Substitutions at an antibody interface with a helical plant protein

The starting design is an antibody Fv that sits against a largely helical surface of an argininosuccinate lyase C-terminal domain-containing protein from Pentapetalae, gripping mainly with its heavy chain. All structures and binding effects here are computed, not measured.

Target, possibly one domain of the protein: MGDHNSSQASYIHLVHHLIEECIVLNMGKEECMDALFKHANIKPIITSTVWKELEKENKEFFEAYERRREEIATEKETARIIQDLLSRTTI

Starting design: VH: QVQLQQSGAELARPGASVKLSCKASGYTLTGGMMQWLKQRPGQGLEWIGAIFPLFDTEKFTQKFKDKATLTADKSSTTAYMQLSSLASEDSAVYYCARWEVLKDNFDYWGQGTTLTVSS VL: QAVVTQESALTTSPGETVTLTCRSSTGAVTTGNRVNWVQEKPDHLFTGLIGGTSNRAPGVPARFSGSLIGDKAALIITGAQTEDEAIYFCALSRSSLWVFGGGTKLTVL

Computed backbone of the complex, before any changes:
Amino acid sequence: MGDHNSSQASYIHLVHHLIEECIVLNMGKEECMDALFKHANIKPIITSTVWKELEKENKEFFEAYERRREEIATEKETARIIQDLLSRTTI
Amino acid sequence: QVQLQQSGAELARPGASVKLSCKASGYTLTGGMMQWLKQRPGQGLEWIGAIFPLFDTEKFTQKFKDKATLTADKSSTTAYMQLSSLASEDSAVYYCARWEVLKDNFDYWGQGTTLTVSS
Amino acid sequence: QAVVTQESALTTSPGETVTLTCRSSTGAVTTGNRVNWVQEKPDHLFTGLIGGTSNRAPGVPARFSGSLIGDKAALIITGAQTEDEAIYFCALSRSSLWVFGGGTKLTVL
């Protein structure tokens, strides 16, 4: 019992690390919950809990991250619209 | 205390392959976001790539896509980089480094592995 | 692919302020590039100094600061010291990839 919480701390560190993999791959919370469940058999509620704690401790990081994800999504939609217009022009 | 221990120096001939290793110790998580870098003598750093073991996905600088293969042992804290079709320009010191996403810092660096390719 | 450009060499003196810059071939450097500054000392001793453009890593002296200046990232050393003689790399993140500059050799005379 001298190392109580050590296996819980190890598990939380694992979940934290896996969330970081998802963040580097530009995933949102829901995508991350699905990915960790599918690939690591981690219950979505656990992923959601750790994600929320990370947001709370790293507010500026997550605000910038979500802003960048929204910008990328808008850029992709604009590119899709332009591609569609060019395709119609060549028909 | 987190340490990144890289494998020892390698001497290879042109056309051969080598496999370099990077083991994290003092860390409870398995491998993952290990970054690989190259430094030729008197040159700057080049980022080679990283592997994302959860997704079995590799990301590379374009010039290394056909040169390097990255793997990781999900049950251990060891990452590997295999370099193929070795040539003289592959002679360099190779580093592993961990990039911590939320602190946005290359916080731990391996000691480097020297690869010498000579005929 | 993006090319990240740094001064090849700079010379300064103890007590002076020196600014190292980091430019991207693809356009202005932004906070989205998550600029990192890494110090290399002999023998291949690497230390992460700055991440996220301006955030000092724990234990890094306060004389090191990072910012964006115009279209470039900058590492500013306010009151340089002789032990600051090193090679300094900047790195930019794009699409889950890192691109490193060639490094700036700082000499402190």

Numbering is sequential along each chain. Binder residues are labelled HC (heavy chain) or LC (light chain), and all others belong to the target.

In CDR-H2, HC Phe52, Leu54 and Phe55 cover a mostly hydrophobic target patch that includes Leu18, Leu25, Met27 and Leu36. CDR-H1 rests on His17, while CDR-H3 stretches from Glu20 and Val24 to Phe61 and Phe62. Each variant is compared with the parent sequence, the best design at that point.

Computationally, the binder carrying HC Leu29 to Arg and LC Ser96 to Thr compares favorably with the starting design. In CDR-H1, the arginine lies against target Leu14, whereas the leucine touched His17. In CDR-L3, the threonine keeps the packing on Val24 but drops serine's hydrogen bond to its backbone. These contacts do not clearly explain the gain, and both substitutions are carried forward.

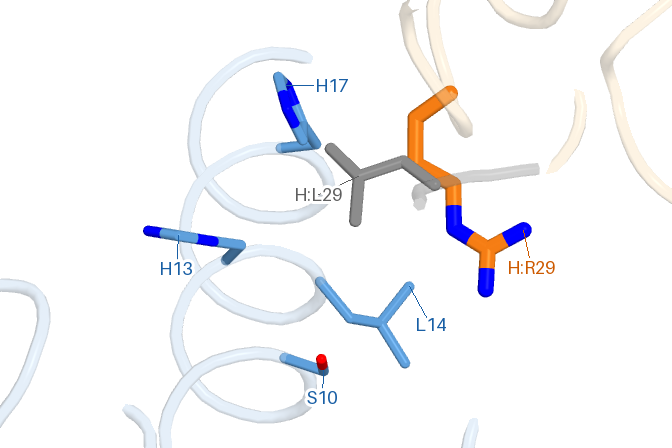
HC Leu29 to Arg beside target Ser10, His13, Leu14 and His17, with the old side chain gray, the new one orange and the target's residues blue. In every panel, a dashed line is a polar contact in that particular model; the discussion ignores those that don't recur across predictions.

Applied to the parent sequence, HC Glu100 to Tyr with LC Thr96 to Phe is predicted to disfavor binding. The tyrosine, in CDR-H3, packs on target Glu20 and removes a close pairing of negative charges, while the phenylalanine still meets Val24. Relieving a repulsion ought to help, so the contacts leave this loss unexplained.

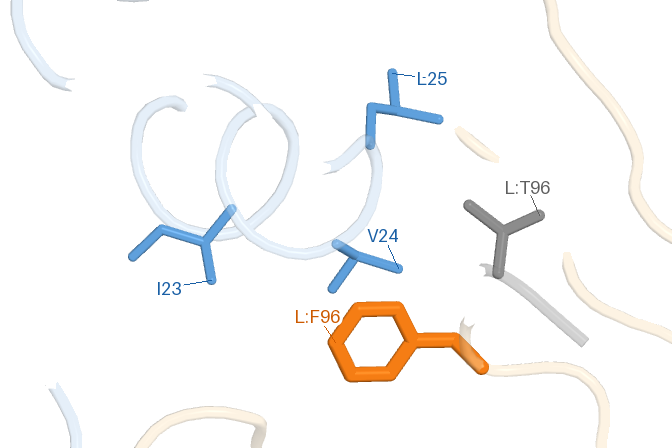
LC Thr96 to Phe with target Ile23, Val24 and Leu25.

Setting HC Phe55 to Trp against the parent sequence, the predicted advantage goes to the parent. The larger ring touches the same target residues, Cys22, Leu25, Met27, Ala35 and His39. It finds no new partner in this setting, though that alone does not explain the decline.

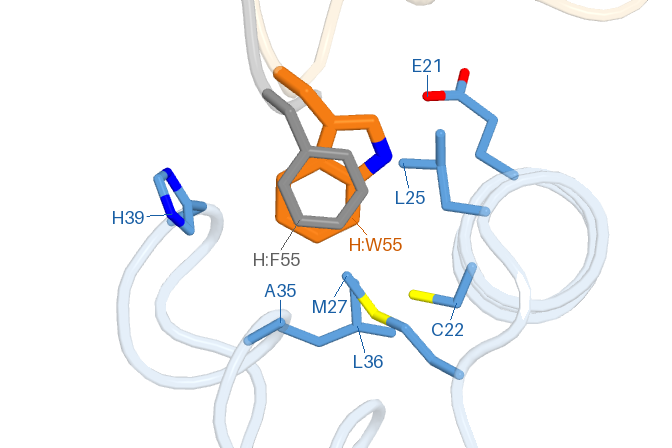
HC Phe55 to Trp with target Cys22, Leu25, Met27, Ala35 and His39.

The next variant combines HC Phe55 to Leu, Val101 to Ile and Leu102 to Thr, and the computed verdict is a large loss. No reliable pose emerges. In the parent, HC Val101 packs on target Glu20 and Val24, and HC Leu102 on Leu54, Asn58, Phe61 and Phe62. Shrinking hydrophobic side chains in both CDR-H2 and CDR-H3 may loosen two anchors at once.

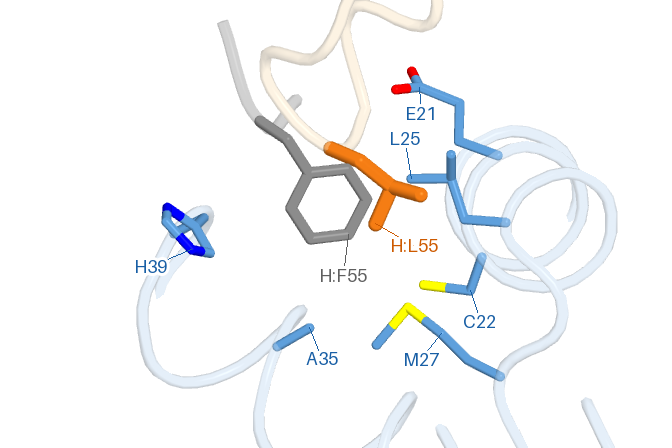
HC Phe55 to Leu, laid onto the parent's pose, with target Cys22, Leu25, Met27 and His39.

On this prediction, HC Leu54 to Gly with HC Glu100 to Pro would make binding much weaker. The variant cannot be placed with confidence. Glycine gives up the side chain that covered target Leu18, Leu36 and His39, and proline constrains the CDR-H3 backbone near Glu20. Either could be responsible.

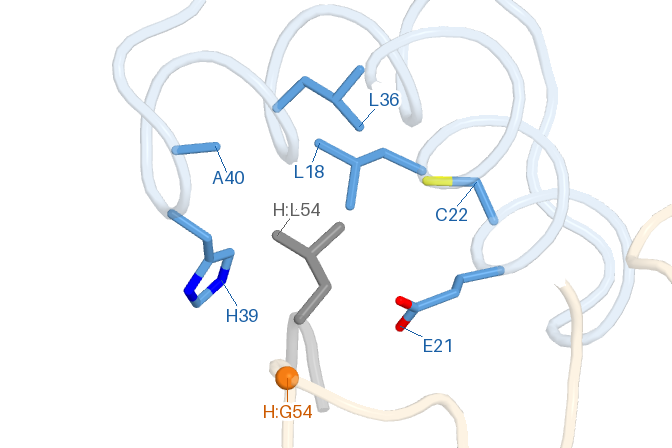
HC Leu54 to Gly, laid onto the parent's pose, with target Leu18, Glu21, Leu36 and His39.

Versus the parent sequence, the variant with HC Tyr27 to Phe and LC Arg94 to Glu is expected to bind about equally well. Neither position, in CDR-H1 and CDR-L3 respectively, touches the target steadily before or after, which probably explains why even a charge reversal is tolerated. The parent is kept.

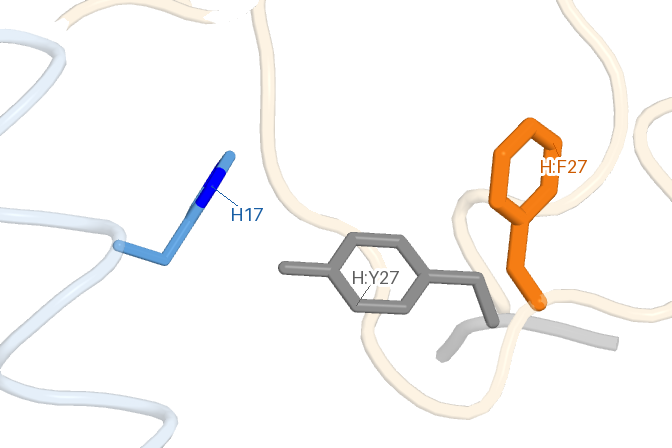
HC Tyr27 to Phe with target His17.

In the computation, the binder carrying HC Phe55 to Val and Leu102 to Ile compares unfavorably with the parent sequence. It adopts a different pose, with the valine on target Ala79, Ile82 and Gln83 and the isoleucine on Thr74 and Glu77. These beta-branched side chains stay hydrophobic, but the move suggests that the original site also needs the right shape.

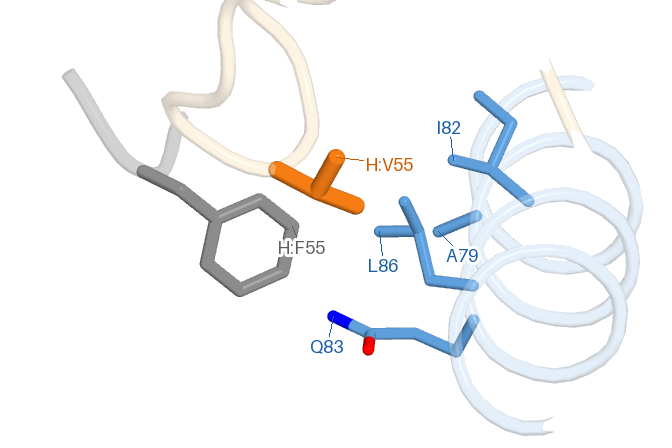
HC Phe55 to Val, with the old binder laid onto the new pose, beside target Ala79, Ile82, Gln83 and Leu86.

Introducing HC Val101 to Asn and LC Thr96 to Met is predicted to disfavor binding. The asparagine keeps target Val24 but leaves Glu20, and the methionine extends from Val24 to Leu25. Elsewhere, HC Phe55 gains Leu36 and HC Leu102 gains Glu20, but HC Leu54 loses its backbone hydrogen bond to Glu21. That lost bond and a polar amide beside hydrophobic Val24 may outweigh the added packing.

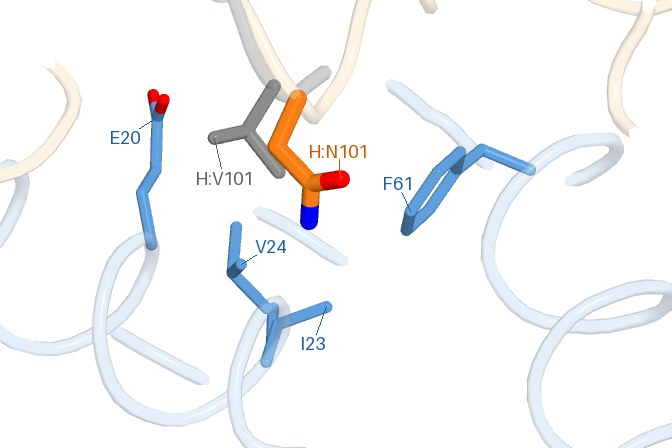
HC Val101 to Asn with target Glu20, Ile23, Val24 and Phe61.

Between HC Phe55 to Ile and the parent sequence, the computed advantage lies heavily with the parent. This substitution alone leaves no dependable pose. A short, branched side chain probably cannot span the target patch from Cys22 to His39 as a flat ring does.

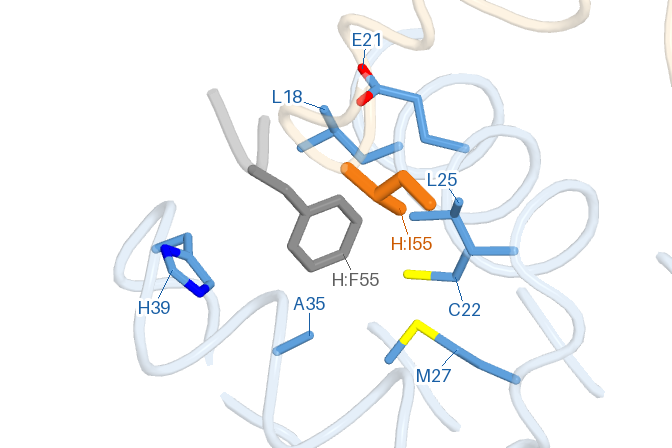
HC Phe55 to Ile, laid onto the parent's pose, with target Cys22, Leu25, Met27, Ala35 and His39.

For LC Arg34 to His with LC Thr96 to Ile, the predicted verdict is a large loss. The complex becomes uncertain, although the arginine, in CDR-L1, had no steady target contact and the threonine touched only Val24. Those contacts do not account for so large an effect.

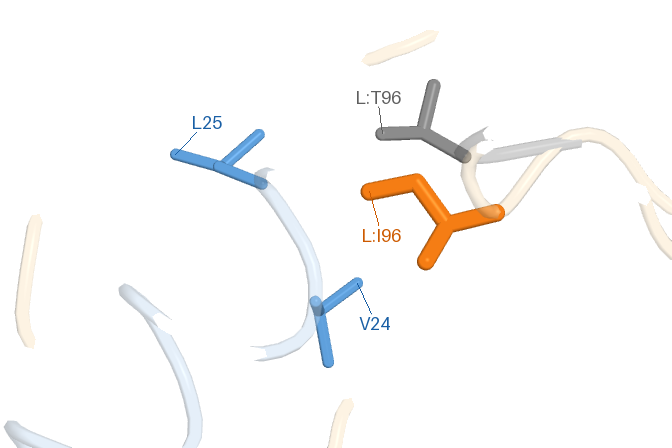
LC Thr96 to Ile, laid onto the parent's pose, with target Val24 and Leu25.

By prediction, HC Leu102 to Glu with LC Ser95 to Ala would make binding much weaker. No convincing pose is found. The serine had no stable target partner, so suspicion falls on the glutamate, which would bring a charge to hydrophobic Leu54, Phe61 and Phe62 of the target.

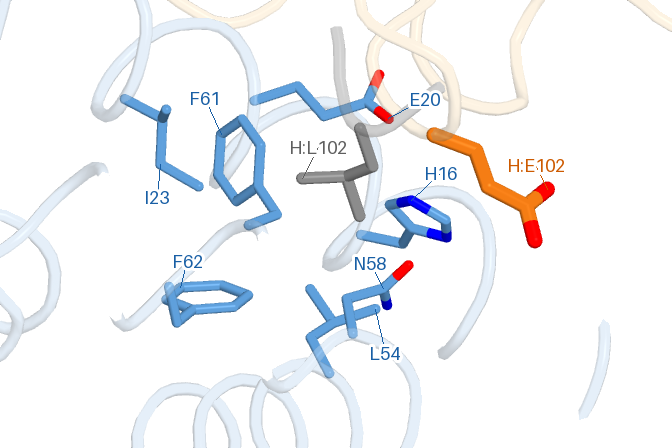
HC Leu102 to Glu, laid onto the parent's pose, with target Leu54, Asn58, Phe61 and Phe62.

Relative to the parent sequence, the variant with HC Val101 to His, HC Leu102 to Met and LC Thr96 to Phe is predicted to be a far weaker binder. The histidine retains valine's packing and adds a hydrogen bond to the backbone of target Glu20. The phenylalanine stays on Val24, LC Arg34 reaches Arg68, and HC Glu100 no longer crowds Glu20. However, the methionine loses target Leu54 and Phe62, HC Trp99 leaves Val24, and HC Phe52 leaves Glu21. The new contacts seem a poor trade for that packing.

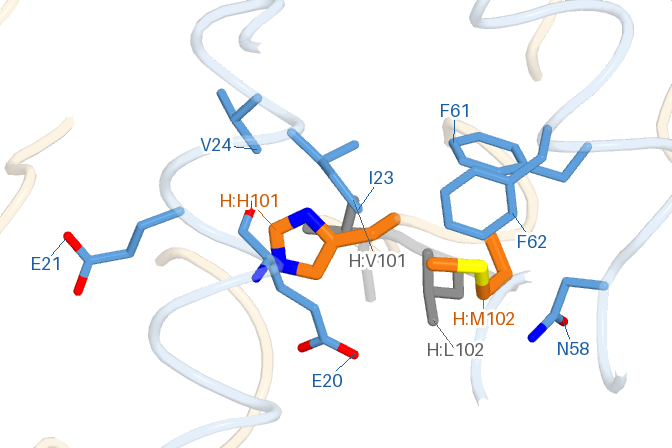
HC Leu102 to Met and Val101 to His with target Glu20, Val24, Asn58, Phe61 and Phe62.

Computationally, the binder carrying HC Pro53 to Thr compares favorably with the parent sequence. Proline, in CDR-H2, only grazes target Glu21 and has no backbone NH to donate. Threonine hydrogen-bonds to Glu21 through both backbone and side chain. HC Arg29 also forms a salt bridge with Glu20, and HC Thr30 packs on and hydrogen-bonds to His17. This polar network apparently outweighs the packing lost between HC Phe55 and target Cys22 and between HC Leu102 and target Leu54. The variant becomes the parent.

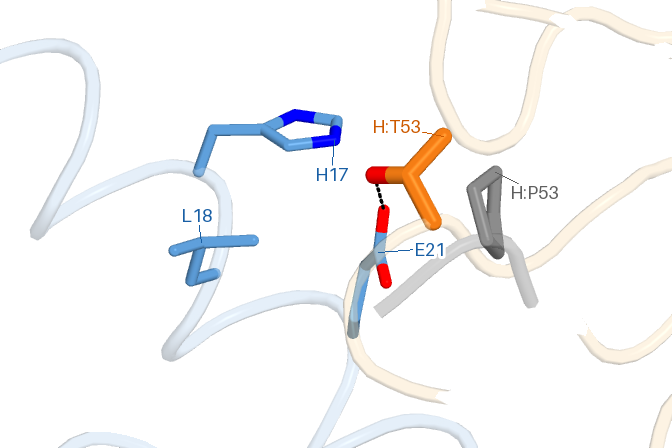
HC Pro53 to Thr with target His17, Leu18 and Glu21.

Applied to this parent, HC Thr28 to Asp with HC Met33 to Asn is predicted to disfavor binding strongly. In CDR-H1, position 28 merely shifts from brushing target His13 to brushing Ser10. Position 33 trades packing on Glu20, Glu21 and Val24 for a backbone hydrogen bond to Glu21. HC Phe55 and Val101 gain some packing, but HC Thr53 and Thr30 lose their hydrogen bonds to Glu21 and His17, a likely source of the decline.

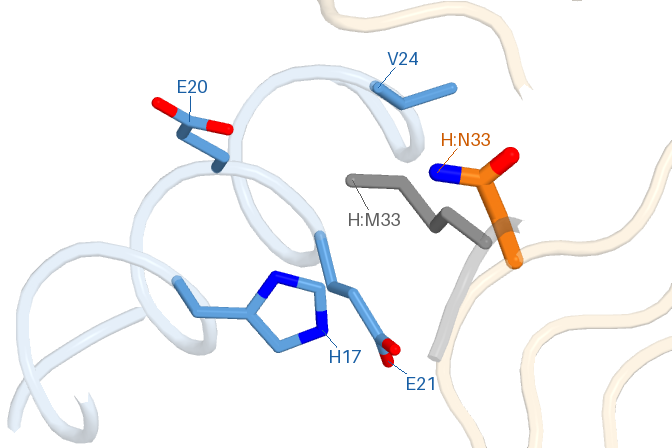
HC Met33 to Asn with target His17, Glu20, Glu21 and Val24.

Comparing HC Phe55 to Tyr with the parent sequence, the prediction favors the parent by a wide margin. One added hydroxyl leaves the binder without a trustworthy pose. The target patch around Leu25, Met27, Ala35 and His39 may have no room or hydrogen-bonding partner for a polar group at the ring's tip.

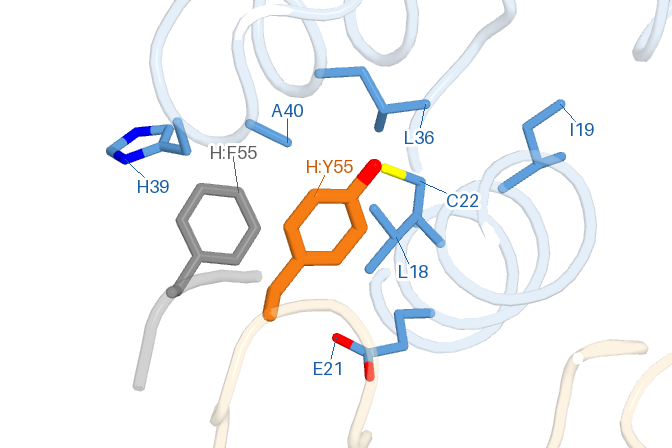
HC Phe55 to Tyr, laid onto the parent's pose, with target Leu18, Cys22, Leu36 and His39.

Another variant joins HC Thr30 to Ser, Met33 to Leu and Phe55 to Trp, and the computed verdict is a gain. The serine stays against target His17 without threonine's hydrogen bond. The leucine keeps Glu21 and exchanges Glu20 and Val24 for His17. The tryptophan adds Glu21 and Cys22 while releasing Ala35. Since tryptophan alone fared worse earlier, its fit may depend on HC Thr53 or on its companions here. No single substitution can take the credit, and all three are carried forward.

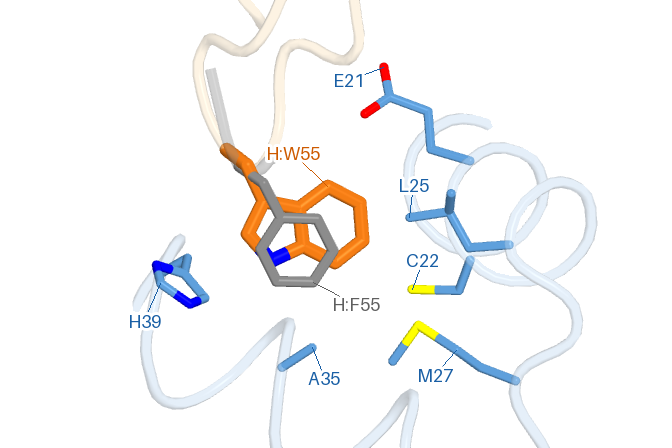
HC Phe55 to Trp with target Glu21, Cys22, Leu25, Met27, Ala35 and His39.

On this prediction, HC Leu33 to Lys, Thr53 to Lys and Arg98 to Leu would make binding much weaker. HC Lys33 forms a salt bridge with target Glu21 but leaves His17. HC Lys53 lies along Leu14, His17 and Leu18, keeping the backbone bond to Glu21 but not the side-chain one. In CDR-H3, position 98 loses its faint touch on His17. The pose shifts and HC Arg29 loses its salt bridge with Glu20, suggesting that the long lysines disturb more than they add.

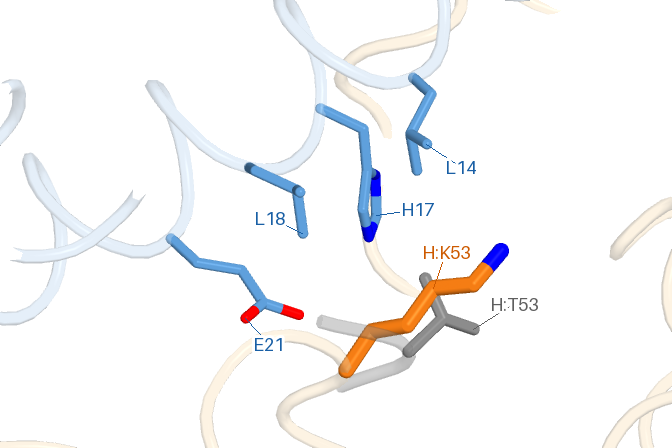
HC Thr53 to Lys with target Leu14, His17, Leu18 and Glu21.

The best design overall carries HC Arg29, Ser30, Leu33, Thr53 and Trp55, with LC Thr96. It is predicted to bind far better than the starting design, through a confidently modelled interface.

Final design: VH: QVQLQQSGAELARPGASVKLSCKASGYTRSGGLMQWLKQRPGQGLEWIGAIFTLWDTEKFTQKFKDKATLTADKSSTTAYMQLSSLASEDSAVYYCARWEVLKDNFDYWGQGTTLTVSS VL: QAVVTQESALTTSPGETVTLTCRSSTGAVTTGNRVNWVQEKPDHLFTGLIGGTSNRAPGVPARFSGSLIGDKAALIITGAQTEDEAIYFCALSRSTLWVFGGGTKLTVL

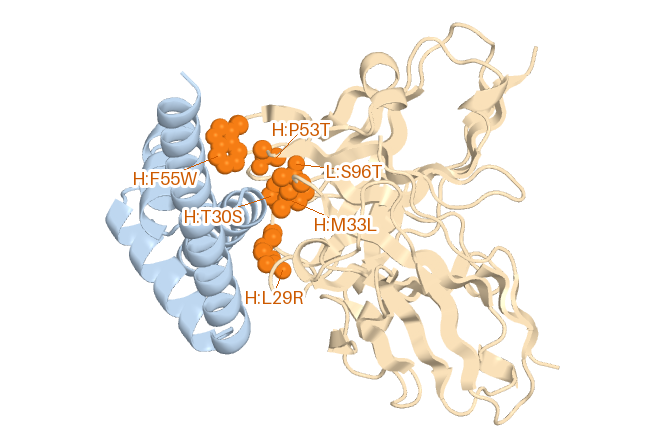
The final complex, with the target pale blue, the binder pale orange and the side chains that differ from the start as orange spheres.

Against this target, the predictions favor hydrophobic anchors around a precise polar network. HC Leu54 covers Leu18, Ala35, Leu36 and His39, and HC position 55 needs a large, mostly nonpolar ring on Leu25 and Met27: phenylalanine, or tryptophan with suitable neighbors. HC Leu102 suits Phe61 and Phe62, while HC Phe52, Trp99 and Val101 and LC Thr96 surround Val24. Target Glu21 takes hydrogen bonds from HC Thr53 and the HC Leu54 backbone, with nonpolar HC Leu33 alongside. HC Arg29 pairs with Glu20 and hydrogen-bonds to His16, flanked by HC Thr28 on His13 and HC Ser30 on His17.

The predictions argue against aliphatic side chains or tyrosine at HC position 55. More tentatively, because these substitutions came in combinations, they disfavor removing the HC Leu54 side chain, placing polar residues at HC positions 33, 101 or 102, and enlarging LC Thr96. Adding a salt bridge or removing the repulsion at HC Glu100 is not enough in itself. The favored designs preserve both the hydrophobic packing and the hydrogen bonds to target Glu21.